Designing a nanobody against a TFIIB-type zinc ribbon-containing protein

Target sequence: MGEAYLEVVLLRCPKCKNYIVEPSWLADLEQDIQCARCGKFFNSTRHQVSRRLLKFIVERERIEKVEFA

Starting nanobody: EVQLQASGGGLVQAGGSLRLSCAASGRTISRAPVAWFRQAPGKEREFVTAIIGSNDYASYTDSVKGRFTISRDNAKNTVYLEMNSLKPEDTAVYYCATPANRGFIFVKNEEWYDYWGQGTQVTVSS

The site centers on the target's strand from Glu3 to Glu7, with its N-terminus, strand residues Arg51, Leu53, Phe56 and Val58, helical Trp25 and Asp28, and loop residue Ala69 around it. Numbering is sequential along each chain and follows no antibody scheme. Every structure and binding outcome here is a prediction, with no experimental affinity measurement behind it. Mutations are always in the nanobody, and each candidate is compared with its parent, the best design so far.

The first candidate carries S54H, S59P and F104D. In CDR2, Ser54 hydrogen-bonds to target Glu7, and Ser59 grazes target Glu3 and Tyr5. In CDR3, Phe104 rests against target Ala4, Phe56 and Val58. Predicted affinity falls, and no reliable pose emerges. A charged aspartate on that hydrophobic patch is one plausible cause.

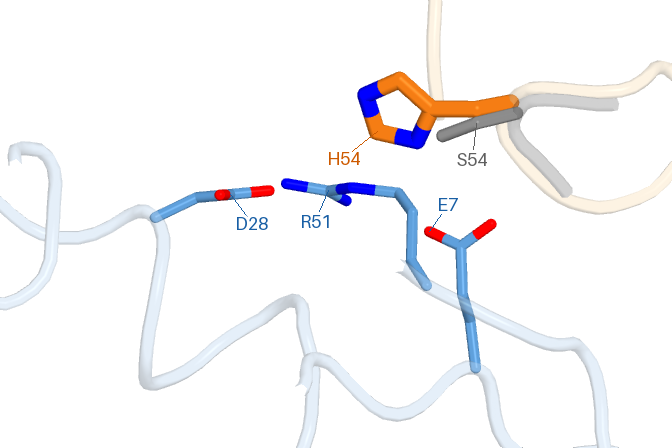
S54H beside target Glu7, Asp28 and Arg51, with the old side chain gray, the new one orange and target residues blue. Throughout, dashed lines are the polar contacts of just the one model drawn; the discussion ignores those that don't recur across predictions.

S54R and S59M replace the same serines, the partner of target Glu7 and the light contact with target Glu3 and Tyr5. The candidate underperforms in silico and has no dependable pose. Arginine could in principle pair with the glutamate, but it is long, and nearby target Arg51 may repel it.

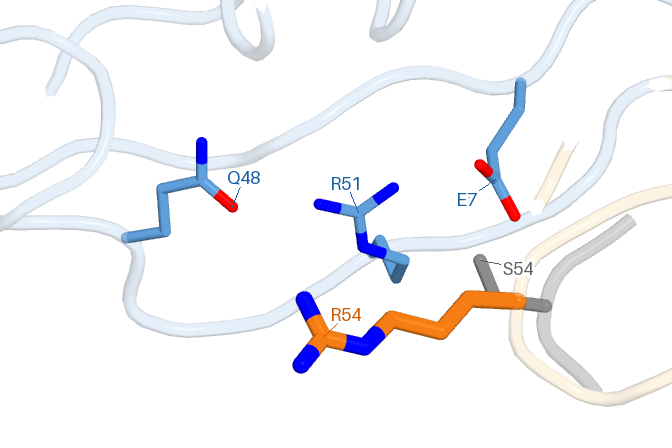
S54R with target Glu7, Gln48 and Arg51.

Next come R31N, Y57K and F106M. Arg31 in CDR1 forms a salt bridge with target Asp28 while lying close to the like-charged target Arg51. Tyr57 lies against target Tyr5, Leu53 and Ala69, and Phe106 against target Met1, Gly2, Ala4 and Val58. Computed binding goes down, with the pose unresolved. A charge pair and two aromatic rings disappear together, so the blame cannot be divided.

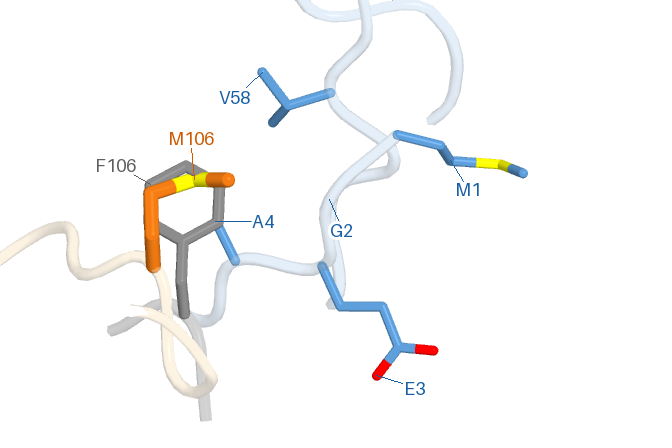
F106M with target Met1 through Ala4 and Val58.

S54I and F104A alter the serine bonded to target Glu7 and the ring on target Ala4, Phe56 and Val58. Predicted affinity falls, and the model finds no convincing placement. Isoleucine has no hydroxyl to offer, and alanine is probably too short to cover the patch.

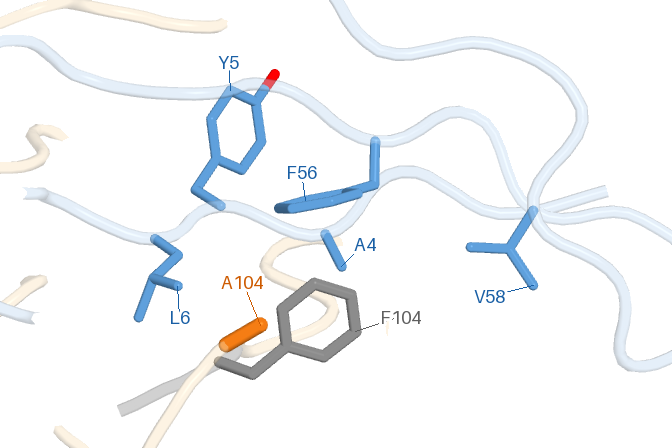
F104A with target Ala4, Tyr5, Leu6, Phe56 and Val58.

T28S changes a CDR1 residue with no lasting target contact, and F104L changes that same ring on the hydrophobic patch. This candidate outperforms the start in silico and becomes the parent. Leu104 meets target Ala4, Tyr5 and Phe56, while Ser28 stays clear. Leucine may fit the patch more comfortably while keeping it covered, though the two mutations are not tested apart.

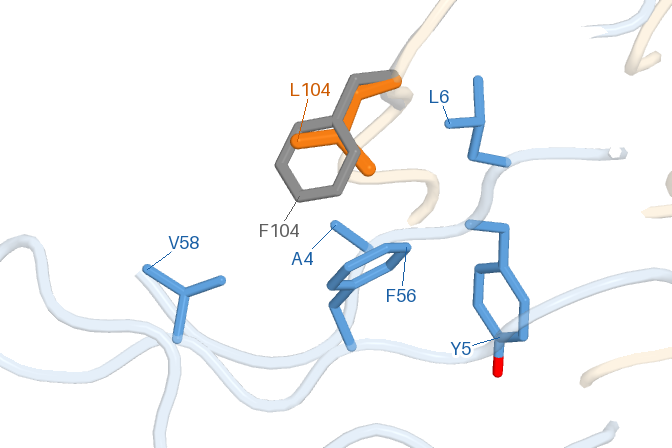
F104L with target Ala4, Tyr5, Leu6, Phe56 and Val58.

Now consider N55Y, I105Y and V107P. Asn55 only brushes target Arg51. Ile105 makes a backbone-to-backbone hydrogen bond with target Tyr5, and Val107 leans on the same residue. Predicted affinity rises, and all three are carried forward. Tyr55 now lies against target Arg51, which also gains a hydrogen bond from Ser54. Tyr105 and Pro107 keep their predecessors' contacts, while Phe106 loses touch with target Gly2. Aromatic rings pair well with arginine and proline can stiffen a loop, so either may contribute.

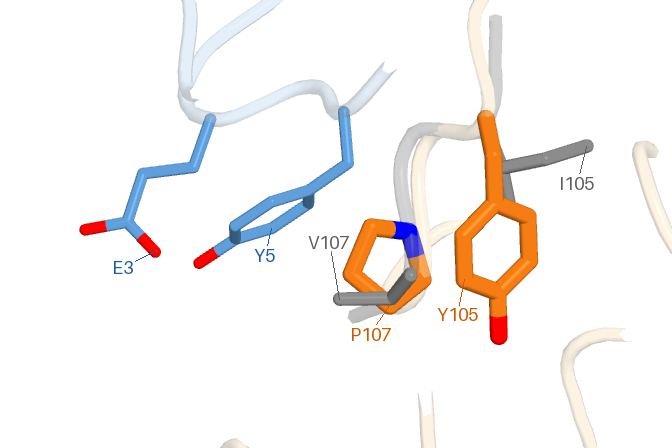
I105Y and V107P with target Glu3 and Tyr5.

I52V and Y57G affect neighbors on one surface: both old residues contact target Tyr5 and Leu53, and Tyr57 also reaches target Ala69. Computed binding goes down sharply, leaving no trustworthy pose. Shortening one side chain and deleting the other probably leaves this surface uncovered.

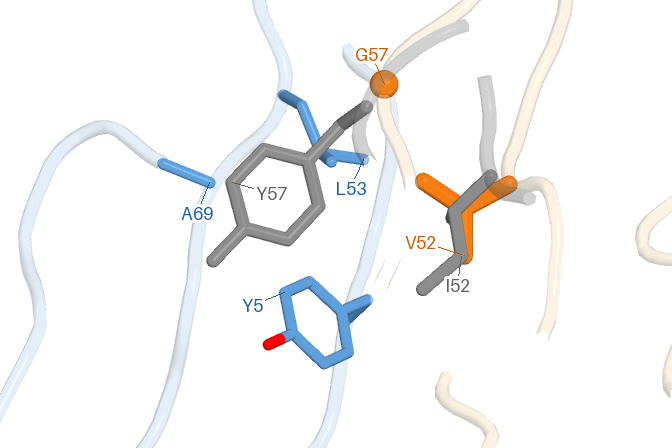
Y57G and I52V with target Tyr5, Leu53 and Ala69.

The next candidate combines S54L, G103K and F106N. Ser54 now bonds to both target Glu7 and Arg51, Gly103 skims target Tyr5, Leu6 and Trp25, and Phe106 covers target Ala4 and Val58. It underperforms heavily in silico, with no settled pose. Leucine cannot supply side-chain hydrogen bonds, lysine may crowd the glycine's space, and asparagine is polar for a nonpolar spot.

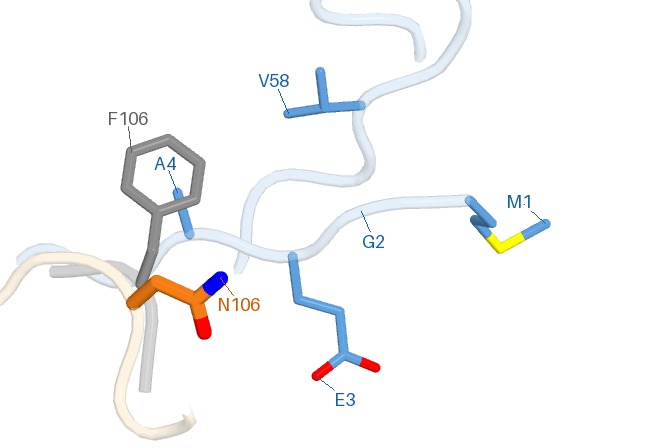
F106N with target Met1 through Ala4 and Val58.

S54E, R102G and Y105S change the serine between target Glu7 and Arg51, an arginine lying on target Trp25, and the tyrosine whose backbone bonds to target Tyr5. Predicted affinity falls steeply, and the complex cannot be modelled reliably. The new glutamate may repel target Glu7, and glycine has no side chain to lay on the tryptophan.

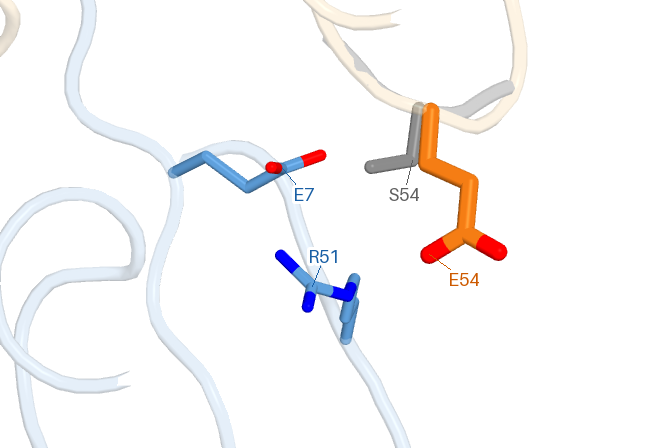
S54E with target Glu7 and Arg51.

S54V and R102K again alter the partner of target Glu7 and Arg51 and the contact with target Trp25. Computed binding goes far down. Val54 keeps the backbone hydrogen bond to target Glu7 and touches both residues, but the other hydrogen bonds are gone. Lys102 hardly reaches the tryptophan. The inference is that mere contact cannot replace a hydroxyl, or that arginine's flat end matters beyond its charge.

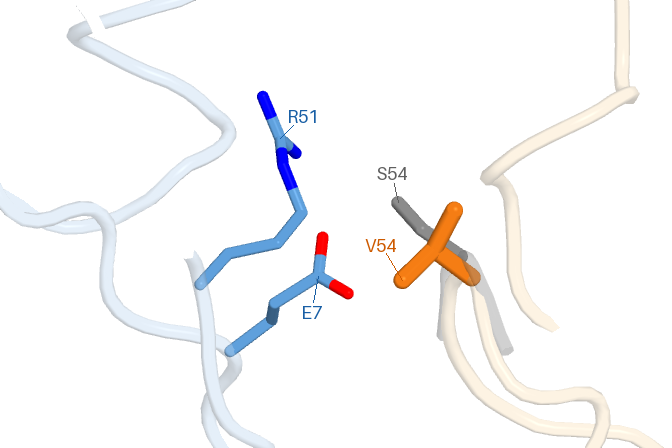
S54V with target Glu7 and Arg51.

R31L, G103S and L104F replace the salt-bridge partner of target Asp28, the glycine near target Tyr5, Leu6 and Trp25, and the leucine on target Ala4 and Phe56. The candidate underperforms by a wide margin in silico and lacks a credible pose. Phenylalanine at 104 is accommodated in the starting design, so the lost salt bridge or the substituted glycine may matter more.

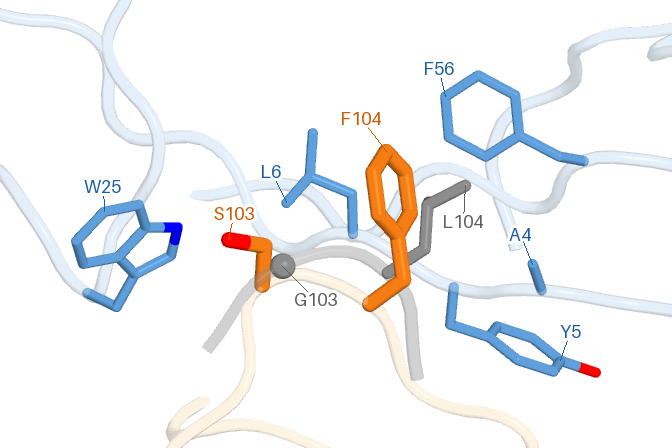
L104F and G103S with target Ala4, Tyr5, Leu6, Trp25 and Phe56.

Y57H changes the ring on target Tyr5, Leu53 and Ala69, and W112E changes a CDR3 residue without a persistent target contact. Computed binding goes up, making this the new parent. His57 touches the same target residues, and Glu112 stays off the interface. The contacts do not explain the gain, which could come from the smaller ring or from an indirect effect on CDR3.

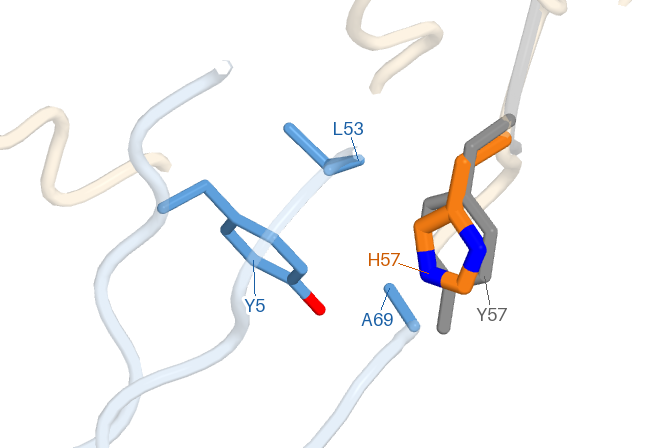
Y57H with target Tyr5, Leu53 and Ala69.

Take S59G, G103H and Y105R. Ser59 sits lightly by target Glu3 and Tyr5, Gly103 by target Tyr5, Leu6 and Trp25, and Tyr105 bonds to the target Tyr5 backbone. Predicted affinity falls a long way, and the pose is undetermined. Every substitution of Gly103 so far accompanies a loss, suggesting that the loop needs its small size or backbone freedom.

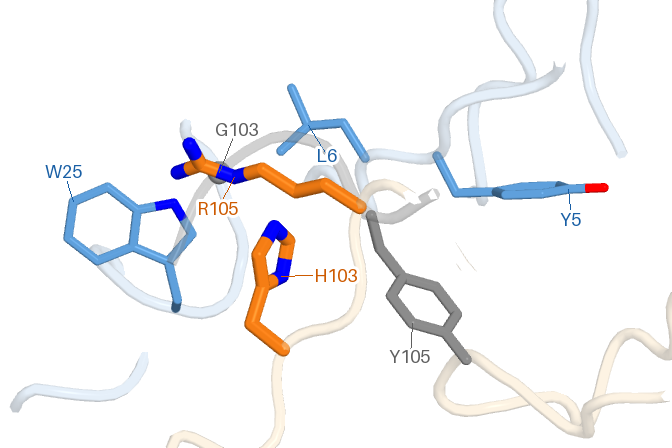
Y105R and G103H with target Tyr5, Leu6 and Trp25.

R102E and L104P replace the arginine on target Trp25 and the leucine on target Ala4 and Phe56. Computed binding goes down markedly. Glu102 still meets the tryptophan, but Pro104 contacts target Leu6 in place of the leucine's partners. Ser54 loses its bond to target Arg51, and Phe106 leaves target Val58. Proline may reshape the loop, and a negative charge suits an aromatic face less well than a positive one.

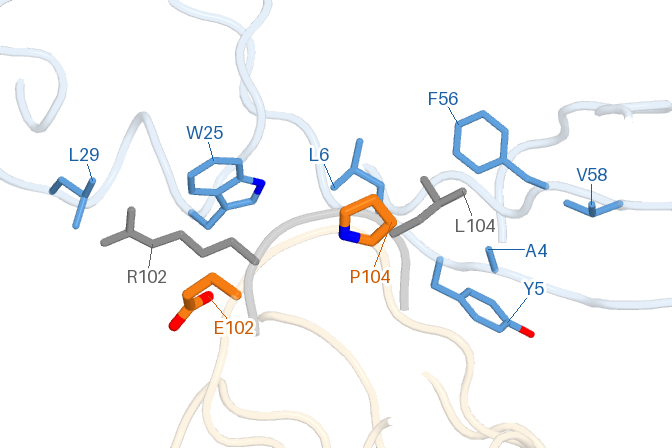
L104P and R102E with target Ala4, Leu6, Trp25, Phe56 and Val58.

S54T and F106I change the serine bonded to target Glu7 and Arg51 and the ring on target Ala4 and Val58. The candidate strongly underperforms in silico, with no reliable placement. Threonine keeps a hydroxyl and isoleucine stays hydrophobic, so the problem may be shape: both branch close to the backbone.

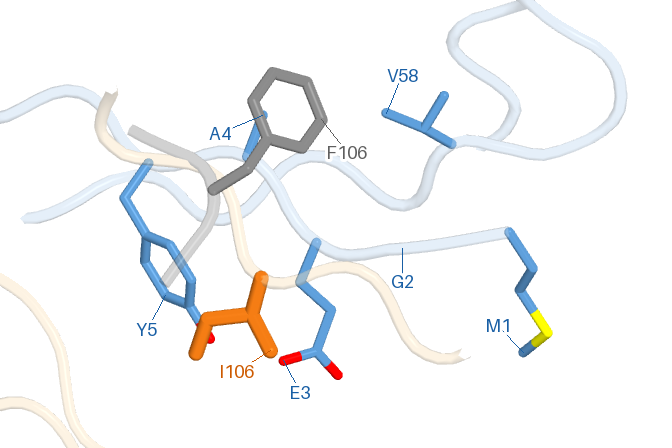
F106I with target Met1 through Tyr5 and Val58.

R31L and G53I replace the partner of target Asp28 and a glycine that grazes target Glu7. Predicted affinity falls substantially. Leu31 scarcely reaches the aspartate, and the salt bridge is gone. Ile53 presses on target Glu7, while Ser54 loses its backbone bond to that residue and its bond to target Arg51. The added bulk plausibly displaces the serine, so a new contact comes at the cost of better ones.

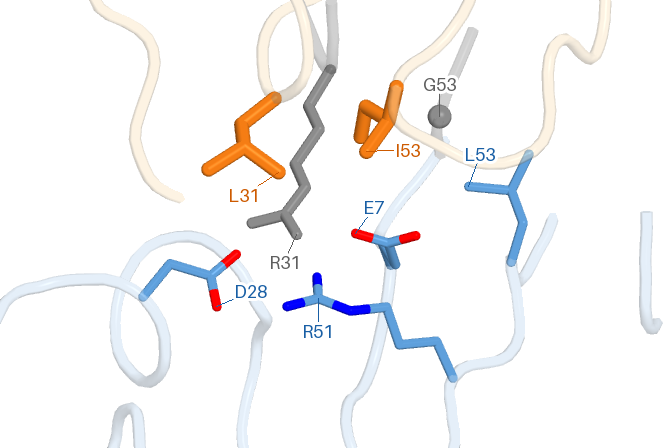
R31L and G53I with target Glu7, Asp28, Arg51 and Leu53.

S54K and H57F alter the serine linking target Glu7 and Arg51 and the histidine on target Tyr5, Leu53 and Ala69. Computed binding goes down steeply. Phe57 preserves the histidine's contacts. Lys54 retains only the backbone hydrogen bond to target Glu7 and brings its positive charge against target Arg51, which is the likelier source of the loss.

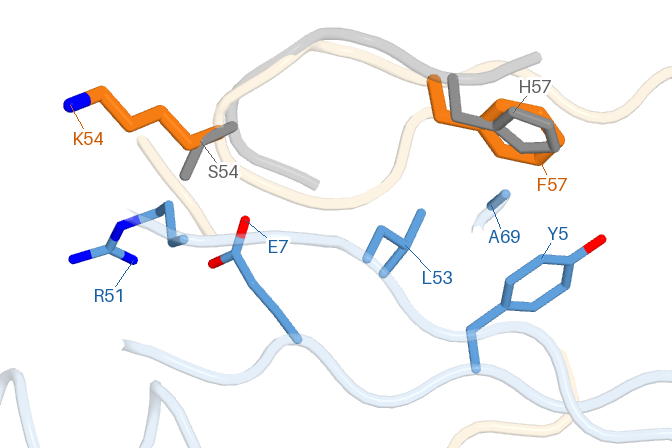
H57F and S54K with target Tyr5, Glu7, Arg51, Leu53 and Ala69.

H57Y, L104F and F106V change the residues covering target Tyr5, Leu53 and Ala69, target Ala4 and Phe56, and target Ala4 and Val58, respectively. This candidate greatly underperforms in silico and yields no dependable pose. Two mutations undo parts of earlier gains, and valine may be too small to stand in for the ring at 106.

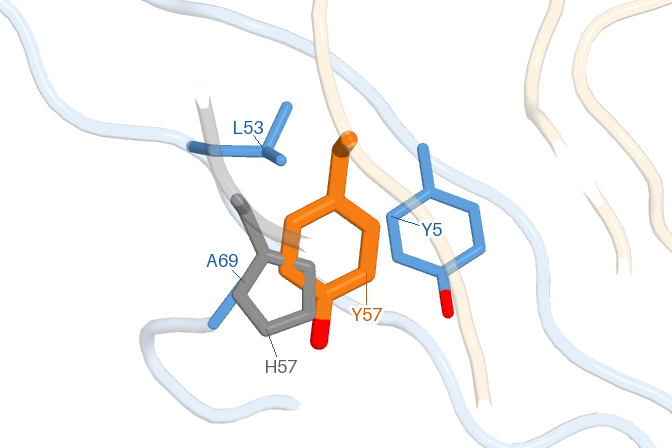
H57Y with target Tyr5, Leu53 and Ala69.

I52K and Y105I replace the isoleucine on target Tyr5 and Leu53 and the tyrosine bonded to the target Tyr5 backbone. Predicted affinity falls sharply. Both positions keep their contacts, and Phe106 adds one with target Glu3, so the contacts alone do not account for the loss. Placing lysine's charge against a hydrophobic surface is a reasonable suspect.

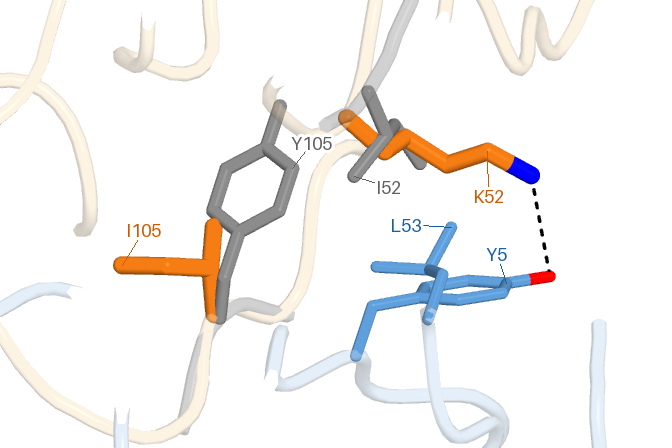
I52K and Y105I with target Tyr5 and Leu53.

The best design overall carries T28S, N55Y, Y57H, F104L, I105Y, V107P and W112E. Its predicted affinity is far above that of the start, although the modelled interface is only moderately certain.

Final nanobody: EVQLQASGGGLVQAGGSLRLSCAASGRSISRAPVAWFRQAPGKEREFVTAIIGSYDHASYTDSVKGRFTISRDNAKNTVYLEMNSLKPEDTAVYYCATPANRGLYFPKNEEEYDYWGQGTQVTVSS

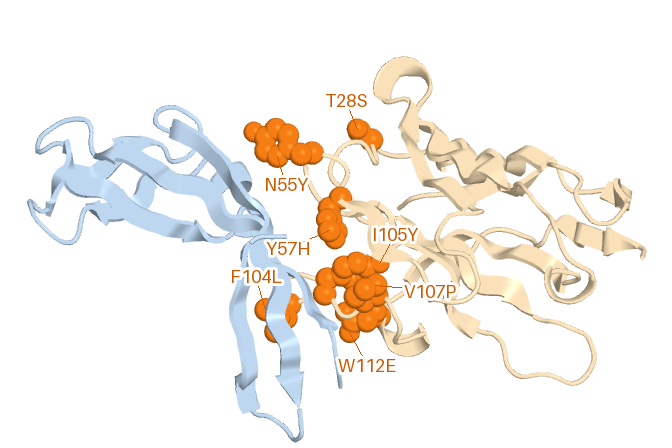
The whole final complex, with the target pale blue, the nanobody pale orange and side chains that differ from the start as orange spheres.

Since every candidate changes several residues, single-position preferences remain inferences. The predictions favor a binder that surrounds target Tyr5, with a backbone hydrogen bond from position 105, best seen with tyrosine, and proline alongside at 107. Nonpolar Ile52 and a ring at 57, histidine in the best design, cover target Tyr5 and Leu53. Leu104 and aromatic Phe106 cover the patch of target Ala4, Phe56 and Val58.

At the polar edge, the predictions favor a small hydrogen-bonding serine at 54 between target Glu7 and Arg51, with Tyr55 against that arginine. They also favor keeping Arg31 for target Asp28 and Arg102 for target Trp25. They disfavor replacing Ser54, adding side chains at Gly53 or Gly103, and putting charged or much smaller residues on the hydrophobic surfaces.